# Recognition of a RelE/ParE-Family Toxin by a Helical Minibinder

The target is a bacterial RelE/ParE-family toxin from a type II toxin–antitoxin system.

Target sequence: MKKKAIYYEDRRNRRPVEKFINGFELKIKAKVLARIEFLEGRWQELRRPYVDALQEGLYELRVIFSGNQIRVIYAYMFSDYIVLLHGIIKKTREVPQEDMLKAKNRMNDFQMRFREGRIKLPKIE

Starting binder sequence: MSEEERRRFLREFERKAREILRALRRGEMTIQQGLVRLYYLKDEYGEWIKEEAEESGDRRRARRDLRFLERVMNRVYRYIDRRLRRRR

Folding the sequences together gives this model.
């Protein structure tokens, strides 16, 4: 069963993960986008080292390119969606606590706005 | 594998990259789709080149072939870069 990856949008319709990805050189951006597509099709099968569970329903997608340790924090939300919450370039082994908190706050914000009927989800297919 | 087969393999990569570029130019493929397709194309042909190098021991040829792949990829990346700049 396939899930659809979507970007978290803040209340001003900004997409921080989209901006994060678009800041990369095209070679790196291509790899990150390909790994997101792979996650969409293989989310049930993926495990370390490609993804890892964090805490409280948060997960990280791991992408390595030329020594860059790229992480995209995401959550499974709204039944059939993967919501991309926060992107970082990791300088340590663990995701810093402030980045974890940021991702958690975005997940809660998006969930709350969805319950209020304020989020329009793209069709799957 | 023969030198003839190797050249045909590299030409096939170039042809497939040009097809992606053509689809992008015609609006038949989004930039995101093109980037993902280019990644998989390079990954497939790059892995094959590395396997051939392990079997033959010819690292110099492998580096030249990988450099050829990079040159072809850069033509498509340059187009995508130009298109993205026009959207400012």
């Amino acid at each position: 069963m396939k899930k659809k990856a979507i970007y978290y949008e803040d209340r001003r319709n900004r997409r921080p993960v989209e901006k994060f990805i678009n800041g990369f050189e095209l070679k790196i951006k291509a790899k990150v986008l390909a790994r997101i597509e792979f996650l969409e099709g293989r989310w049930q099968e993926l495990r370390r080292p490609y993804v890892d569970a964090l805490q409280e329903g948060l997960y990280e997608l791991r992408v390595i390119f030329s020594g860059n340790q790229i992480r995209v924090i995401y959550a499974y939300m709204f039944s059939d969606y993967i919501v991309l919450l926060h992107g970082i370039i990791k300088k340590t082994r663990e995701v810093p606590q402030e980045d974890m908190l940021k991702a958690k706050n975005r997940m809660n914000d998006f969930q709350m706005r969805f319950r209020e009927g304020r989020i329009k989800l793209p069709k799957i297919e | 594998m023969s030198e003839e087969e190797r050249r045909r393999f590299l030409r096939e990569f170039e042809r497939k990259a040009r097809e992606i570029l053509r689809a992008l130019r015609r609006g038949e493929m989004t930039i995101q789709q093109g980037l993902v397709r280019l990644y998989y194309l390079k990954d497939e042909y790059g892995e094959w080149i590395k396997e051939e190098a392990e079997e033959s021991g010819d690292r110099r040829r492998a580096r030249r072939d990988l450099r050829f792949l990079e040159r072809v990829m850069n033509r498509v990346y340059r187009y995508i870069d130009r298109r993205l700049r026009r959207r400012r």

Every structure and every change in binding described here is computed, not measured.

## Gln32Glu

The starting design is the first incumbent. The Gln32Glu mutant's predicted grip on the target is tighter than before, and the swap is carried forward. Binder residue 32 lies on helix 2 and rests against target Leu33 both before and after. The contact is unchanged, so the gain may come from charge: an acid should suit a target helix rich in lysine better than a neutral amide does.

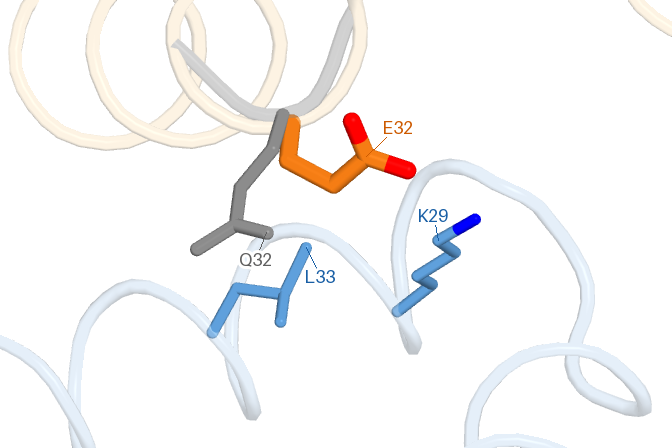
Gln32Glu in close-up, with the old side chain in gray, the new one in orange, and target Lys29 and Leu33 in blue. Only one of the repeated predictions is pictured each time, with dashes for its possible hydrogen bonds; a bond that most other predictions lack is treated as absent in the text.

## Glu70Thr/Ile80Val

Within the binding region of the binder, Glu70Thr/Ile80Val is predicted to disfavor binding strongly, and the incumbent stays. Both residues are on helix 3. In the incumbent, Glu70 forms a salt bridge with target Lys27, and Ile80 lies against target Leu26. The mutant has no dependable modelled pose. Threonine cannot replace the lost charge, which may contribute, but the two swaps cannot be separated.

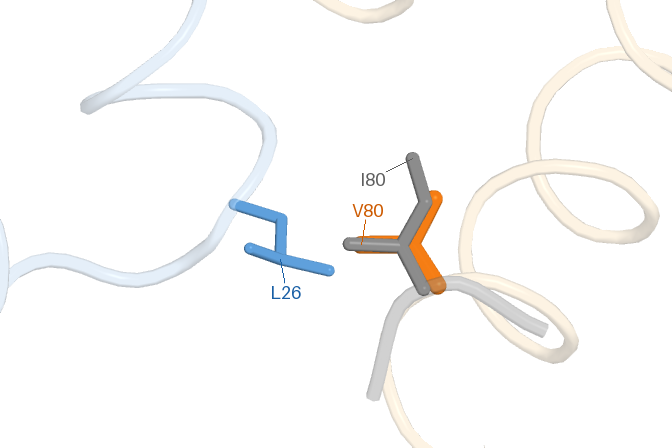
The Ile80Val swap beside target Leu26.

## Phe9Met

Taken alone, the Phe9Met mutant may well bind the target more tightly than the incumbent, by prediction, and it becomes the new one. Residue 9 is on helix 1 and has no steady target contact as either phenylalanine or methionine. Elsewhere, binder Glu32 gains a salt bridge with target Lys29. How a distant swap would bring that about is not explained by the contacts.

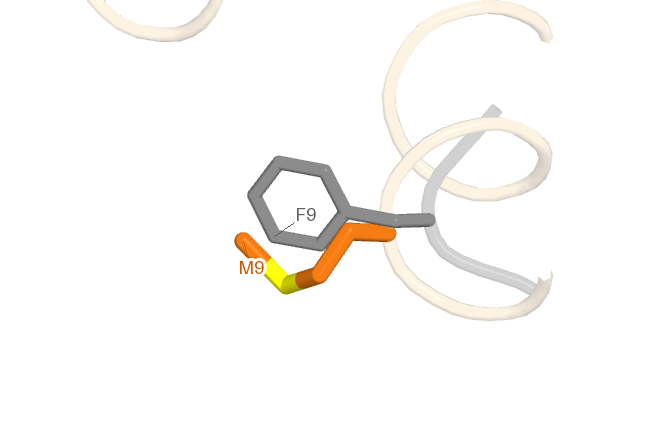
The Phe9Met swap on helix 1, with no target residue close enough to be drawn.

## Tyr39Ala/Tyr77Arg

The Tyr39Ala/Tyr77Arg mutant's predicted grip is far looser than before, so the swaps are dropped. Tyr39, on helix 2, covers target Ala30, Lys31 and Ala34; Tyr77, on helix 3, covers target Leu26 and Lys27. The mutant has no trustworthy pose. Alanine gives up most of the surface at 39, and arginine brings positive charge towards Lys27. Either could hurt, and the pair does not show which matters more.

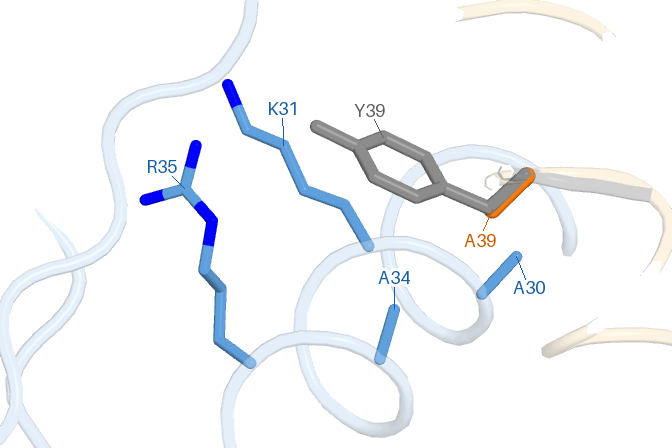
Tyr39Ala, laid onto the earlier design's pose, near target Ala30, Lys31, Ala34 and Arg35.

## Glu32Trp

Glu32Trp, within the binding region, is predicted to disfavor binding by a wide margin, and the incumbent stands. Glu32 pairs with target Lys29 and touches target Leu33. Tryptophan is bulky and uncharged, so it cannot keep the salt bridge, a likely part of the loss. The model settles on no reliable position for the mutant.

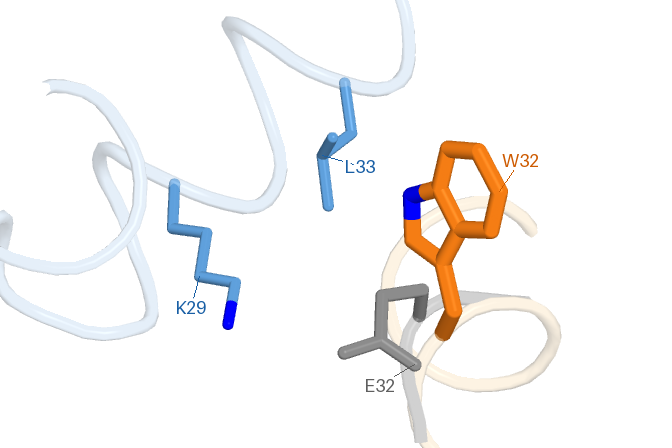
The Glu32Trp swap beside target Lys29 and Leu33.

## Arg37Phe/Tyr39Trp

Taken together, the Arg37Phe/Tyr39Trp swaps may well leave the mutant binding far less tightly than the incumbent, by prediction, and neither is kept. Both sit on helix 2. Binder Arg37 forms a salt bridge with target Glu37, while Tyr39 lies over target Ala30, Lys31 and Ala34. Phenylalanine cannot make that ionic pair, a plausible cost. The larger ring at 39 may also fit poorly, but with no firm pose the two effects stay entangled.

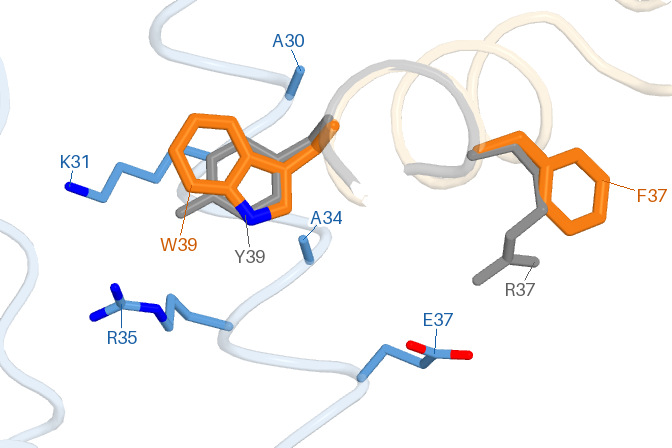
Tyr39Trp and Arg37Phe near target Ala30, Lys31, Ala34, Arg35 and Glu37.

## Glu51Gln/Asp81Asn

The Glu51Gln/Asp81Asn mutant's predicted grip is tighter than before, and both swaps are carried forward. Residue 51, on helix 2, has no steady contact with the target in either form. On helix 3, Asp81 only grazes target Leu26, whereas Asn81 rests firmly against it. An uncharged amide may sit more comfortably beside leucine than an acid does, though the gain cannot be assigned to one swap.

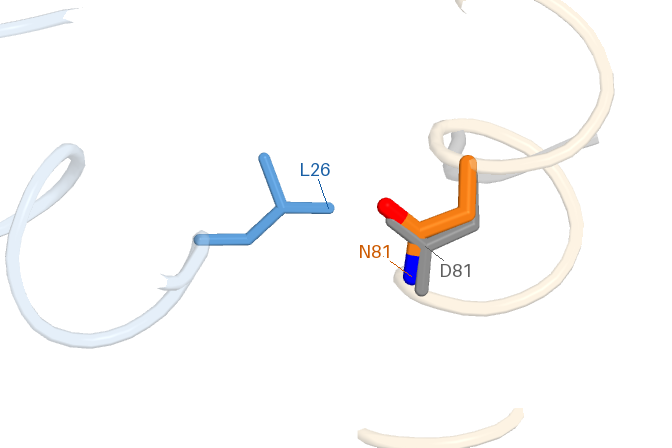
The Asp81Asn swap beside target Leu26.

## Leu35Phe

Leu35Phe, within the binding region, is predicted to disfavor binding strongly, and the incumbent remains. Leu35, on helix 2, nestles against target Leu26, Lys29 and Ala30. Phenylalanine is also nonpolar, so greasiness alone is not the issue; its greater bulk may be too much for this spot. The mutant has no confident placement from which to check.

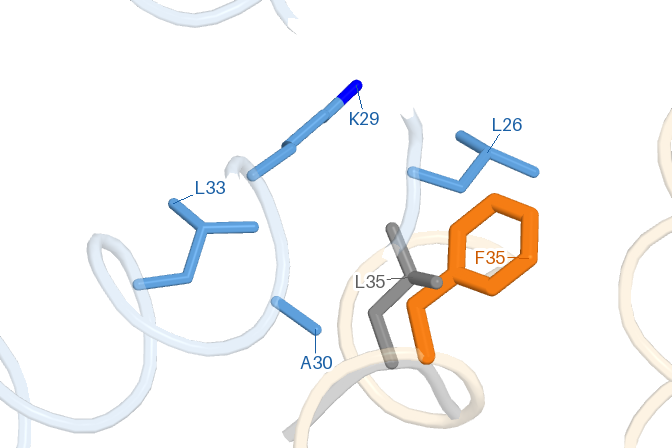
Leu35Phe, laid onto the earlier design's pose, near target Leu26, Lys29, Ala30 and Leu33.

## Tyr39Pro

Taken alone, the Tyr39Pro mutant may well bind far less tightly than the incumbent, by prediction, and it is set aside. Tyr39 again starts out covering target Ala30, Lys31 and Ala34. Proline removes the aromatic ring and tends to break helices, and residue 39 lies within helix 2. Either effect could account for the loss and the lack of a dependable pose.

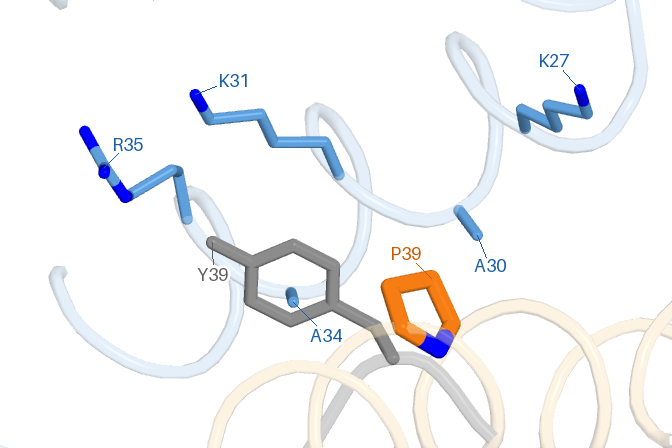
Tyr39Pro, laid onto the earlier design's pose, near target Lys27, Ala30, Lys31, Ala34 and Arg35.

## Leu84Tyr

The Leu84Tyr mutant's predicted grip is looser than before, and the incumbent stays. Leu84, on helix 3, only brushes target Leu26. Tyr84 lies properly against that leucine and adds a hydrogen bond to target Lys29. On paper these are gains, so the contacts do not explain the result.

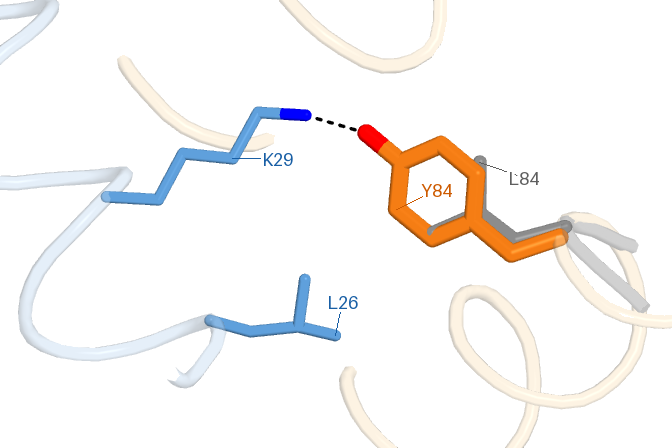
The Leu84Tyr swap near target Leu26 and Lys29.

## Tyr39Phe

Tyr39Phe, within the binding region, is predicted to have a neutral influence on binding, and the incumbent keeps its tyrosine. The two side chains differ only by a hydroxyl, and both cover target Ala30, Lys31 and Ala34. The ring appears to do the work here, with the hydroxyl adding little.

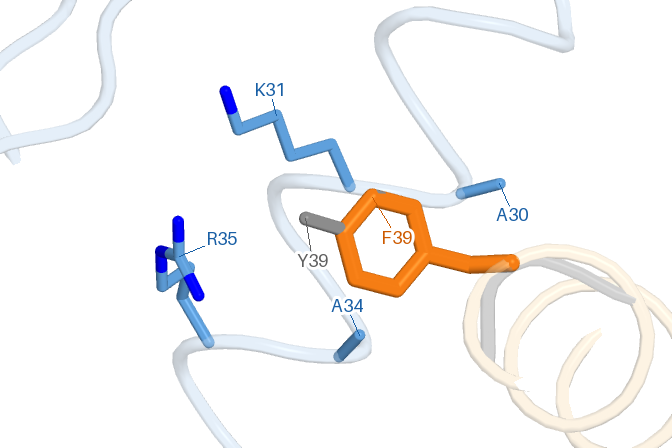
The Tyr39Phe swap over target Ala30, Lys31, Ala34 and Arg35.

## Glu44Val

Taken alone, the Glu44Val mutant may well bind more tightly than the incumbent, by prediction, and it takes over. Glu44, on helix 2, has no steady target contact; Val44 packs against target Phe38, a natural match of nonpolar surfaces. The whole pose also shifts. Binder Ile31 and Glu32 now reach target Leu26, while Glu32 leaves Leu33, Leu35 leaves Lys29 and Tyr39 leaves Ala34. The gain may therefore owe something to the new placement as well.

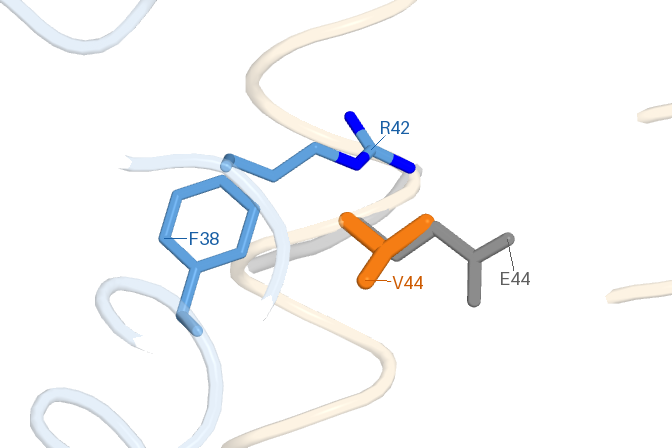
The Glu44Val swap near target Phe38 and Arg42, with the old binder laid onto the new pose.

## Lys50Arg

The Lys50Arg mutant's predicted grip is neither tighter nor looser than before, and the swap is not carried forward. Lys50, towards the end of helix 2, barely reaches target Tyr50, whereas Arg50 forms a hydrogen bond with it. The positive charge is kept, and the extra bond seems to be worth little here.

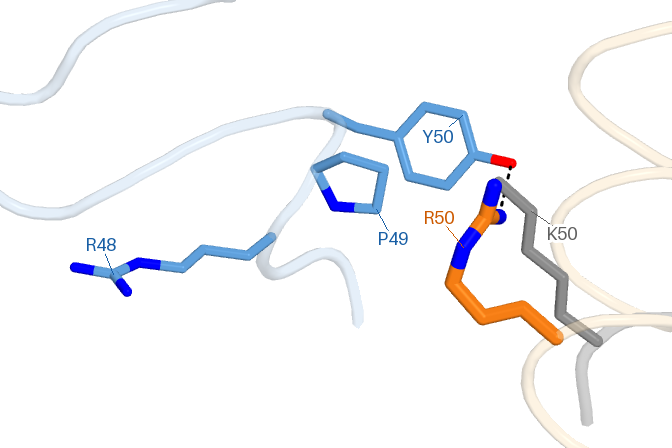
The Lys50Arg swap near target Arg48, Pro49 and Tyr50.

## Val36Ile

Val36Ile, within the binding region, is predicted to be neutral for binding, and the incumbent stands. On helix 2, valine and isoleucine alike pack against target Ala30, Leu33 and Ala34. Both are branched and nonpolar, so the small increase in size probably changes little.

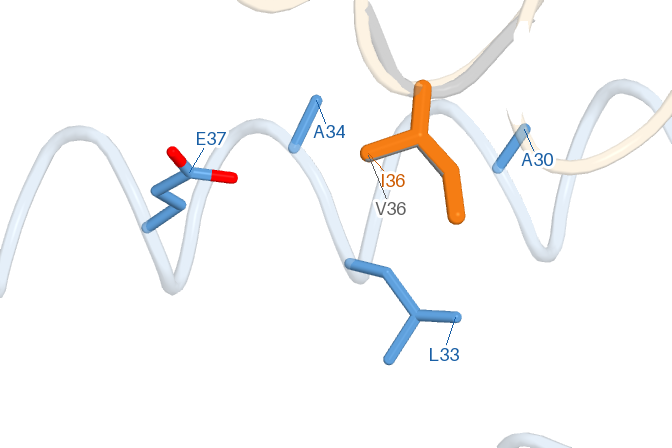
The Val36Ile swap near target Ala30, Leu33, Ala34 and Glu37.

## Asn81Gln

Taken alone, the Asn81Gln mutant may well bind as tightly as the incumbent, by prediction, and Asn81 is retained. In the shifted pose, Asn81 hydrogen-bonds to target Lys27. The longer glutamine has no steady contact, but binder Tyr77 now packs against Lys27. One contact may simply make up for the other.

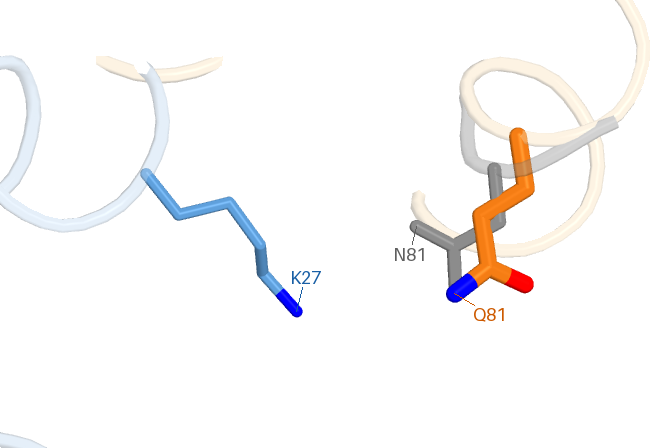
The Asn81Gln swap beside target Lys27.

## Glu47Leu/Tyr77Leu

The Glu47Leu/Tyr77Leu mutant's predicted grip is tighter than before, and both swaps are carried forward. Glu47, on helix 2, already touches target Phe38 and Tyr50. Leu47 keeps those contacts, adds target Glu45, and its backbone hydrogen-bonds to Tyr50. Binder Gln51 also gains a hydrogen bond to Glu45. Residue 77 has no steady contact before or after. A nonpolar side chain should suit Phe38 better than an acid, but the pair is not tested apart.

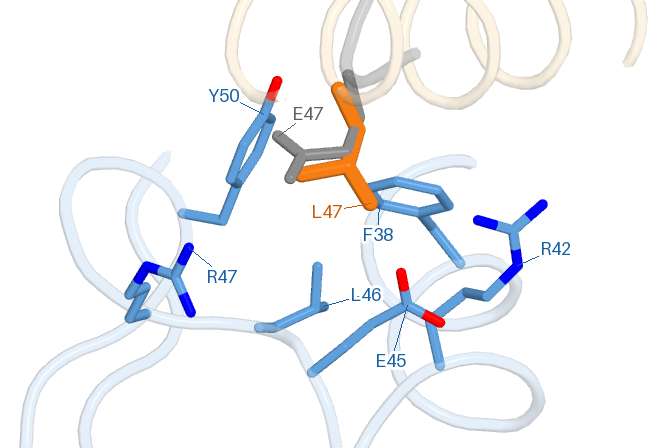
The Glu47Leu swap near target Phe38, Arg42, Glu45, Leu46, Arg47 and Tyr50.

## Tyr39Met/Asn81Tyr

Within the binding region, Tyr39Met/Asn81Tyr is predicted to disfavor binding, and the incumbent stays. Met39 keeps target Ala30 and Lys31 and adds Lys27 and Phe65. Tyr81 packs against Lys27, but the hydrogen bond made by Asn81 is gone. Binder Ile31 also loses target Leu26, and Leu35 loses Lys27. These losses may outweigh the new contacts, though neither swap can be blamed singly.

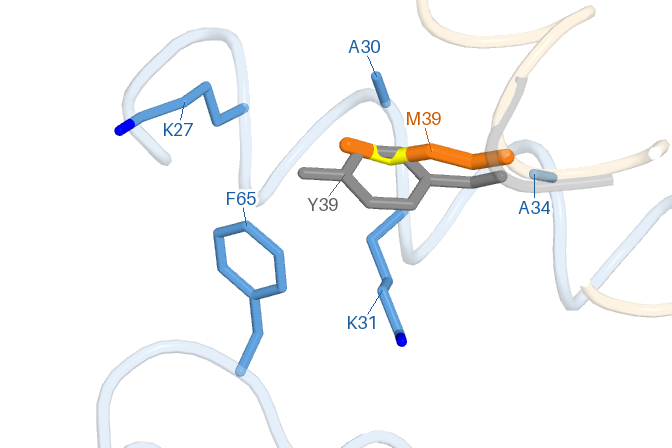
The Tyr39Met swap near target Lys27, Ala30, Lys31, Ala34 and Phe65.

## Leu35Ala/Lys50Asp

Taken together, the Leu35Ala/Lys50Asp swaps may well leave the mutant binding as tightly as the incumbent, by prediction, and neither is kept. Leu35 packs against target Leu26, Lys27 and Ala30; Ala35 only grazes Leu26 and Ala30. Lys50 sits near the like charge of target Arg47 while bonding to the backbone of Arg48; Asp50 instead hydrogen-bonds to Tyr50. Easing the charge clash may offset the lost packing.

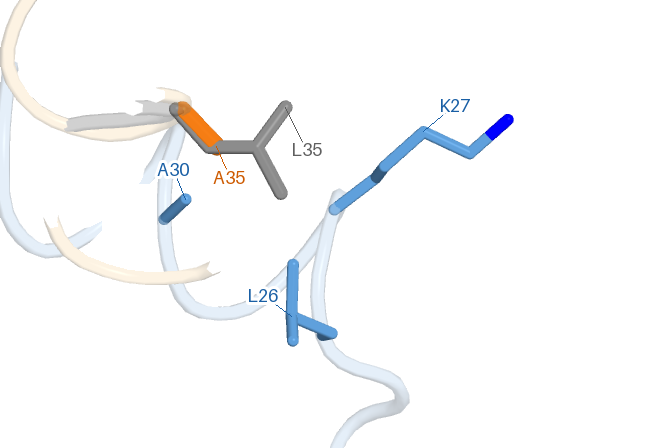
The Leu35Ala swap near target Leu26, Lys27 and Ala30.

## The Final Design

The Glu47Leu/Tyr77Leu mutant, with the earlier swaps it inherits, is the best design overall, and its predicted binding is far stronger than that of the starting design.

Final binder sequence: MSEEERRRMLREFERKAREILRALRRGEMTIEQGLVRLYYLKDVYGLWIKQEAEESGDRRRARRDLRFLERVMNRVLRYINRRLRRRR

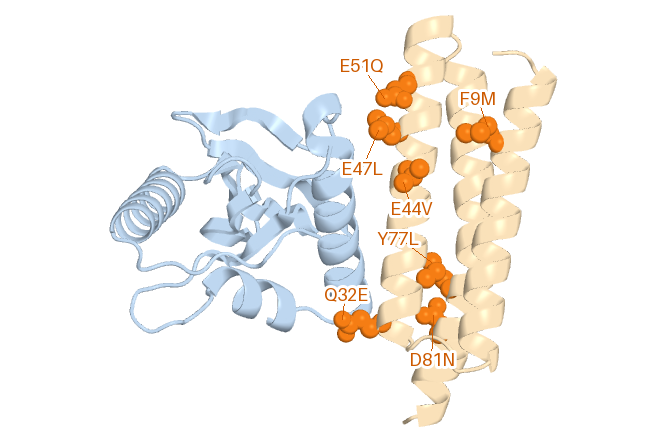
The whole final complex, with the target in pale blue, the binder in pale orange, and the side chains that differ from the start shown as orange spheres.

## What This Target Wants from a Binder

The predictions favor a binder whose second helix carries most of the interface, nonpolar where it meets target leucine, alanine and phenylalanine, and charged where it meets lysine, arginine or glutamate.

At position 32, they favor an acid facing target Lys29; tryptophan fares badly. Position 39 wants an aromatic ring of moderate size: tyrosine and phenylalanine are equivalent, proline is strongly disfavored, and alanine, tryptophan and methionine appear only in losing pairs. Position 36 accepts valine or isoleucine. Position 35 tolerates leucine but not phenylalanine, and perhaps alanine too, though that was modelled only alongside a change at 50.

Near target Phe38, valine at 44 is favored over glutamate, and leucine at 47 probably is as well, with the doubt that it arrived with a swap at 77. Position 50 looks permissive. Arg37, paired with target Glu37, seems worth keeping, though it was never tested alone. On helix 3, a small amide at 81 serves well, and glutamine does equally well.

What to avoid is excess bulk at 32 and 35, and a helix breaker at 39. Nor should contacts simply be counted: Leu84Tyr gains them and is still predicted to bind less tightly, while Phe9Met improves the prediction without touching the target at all.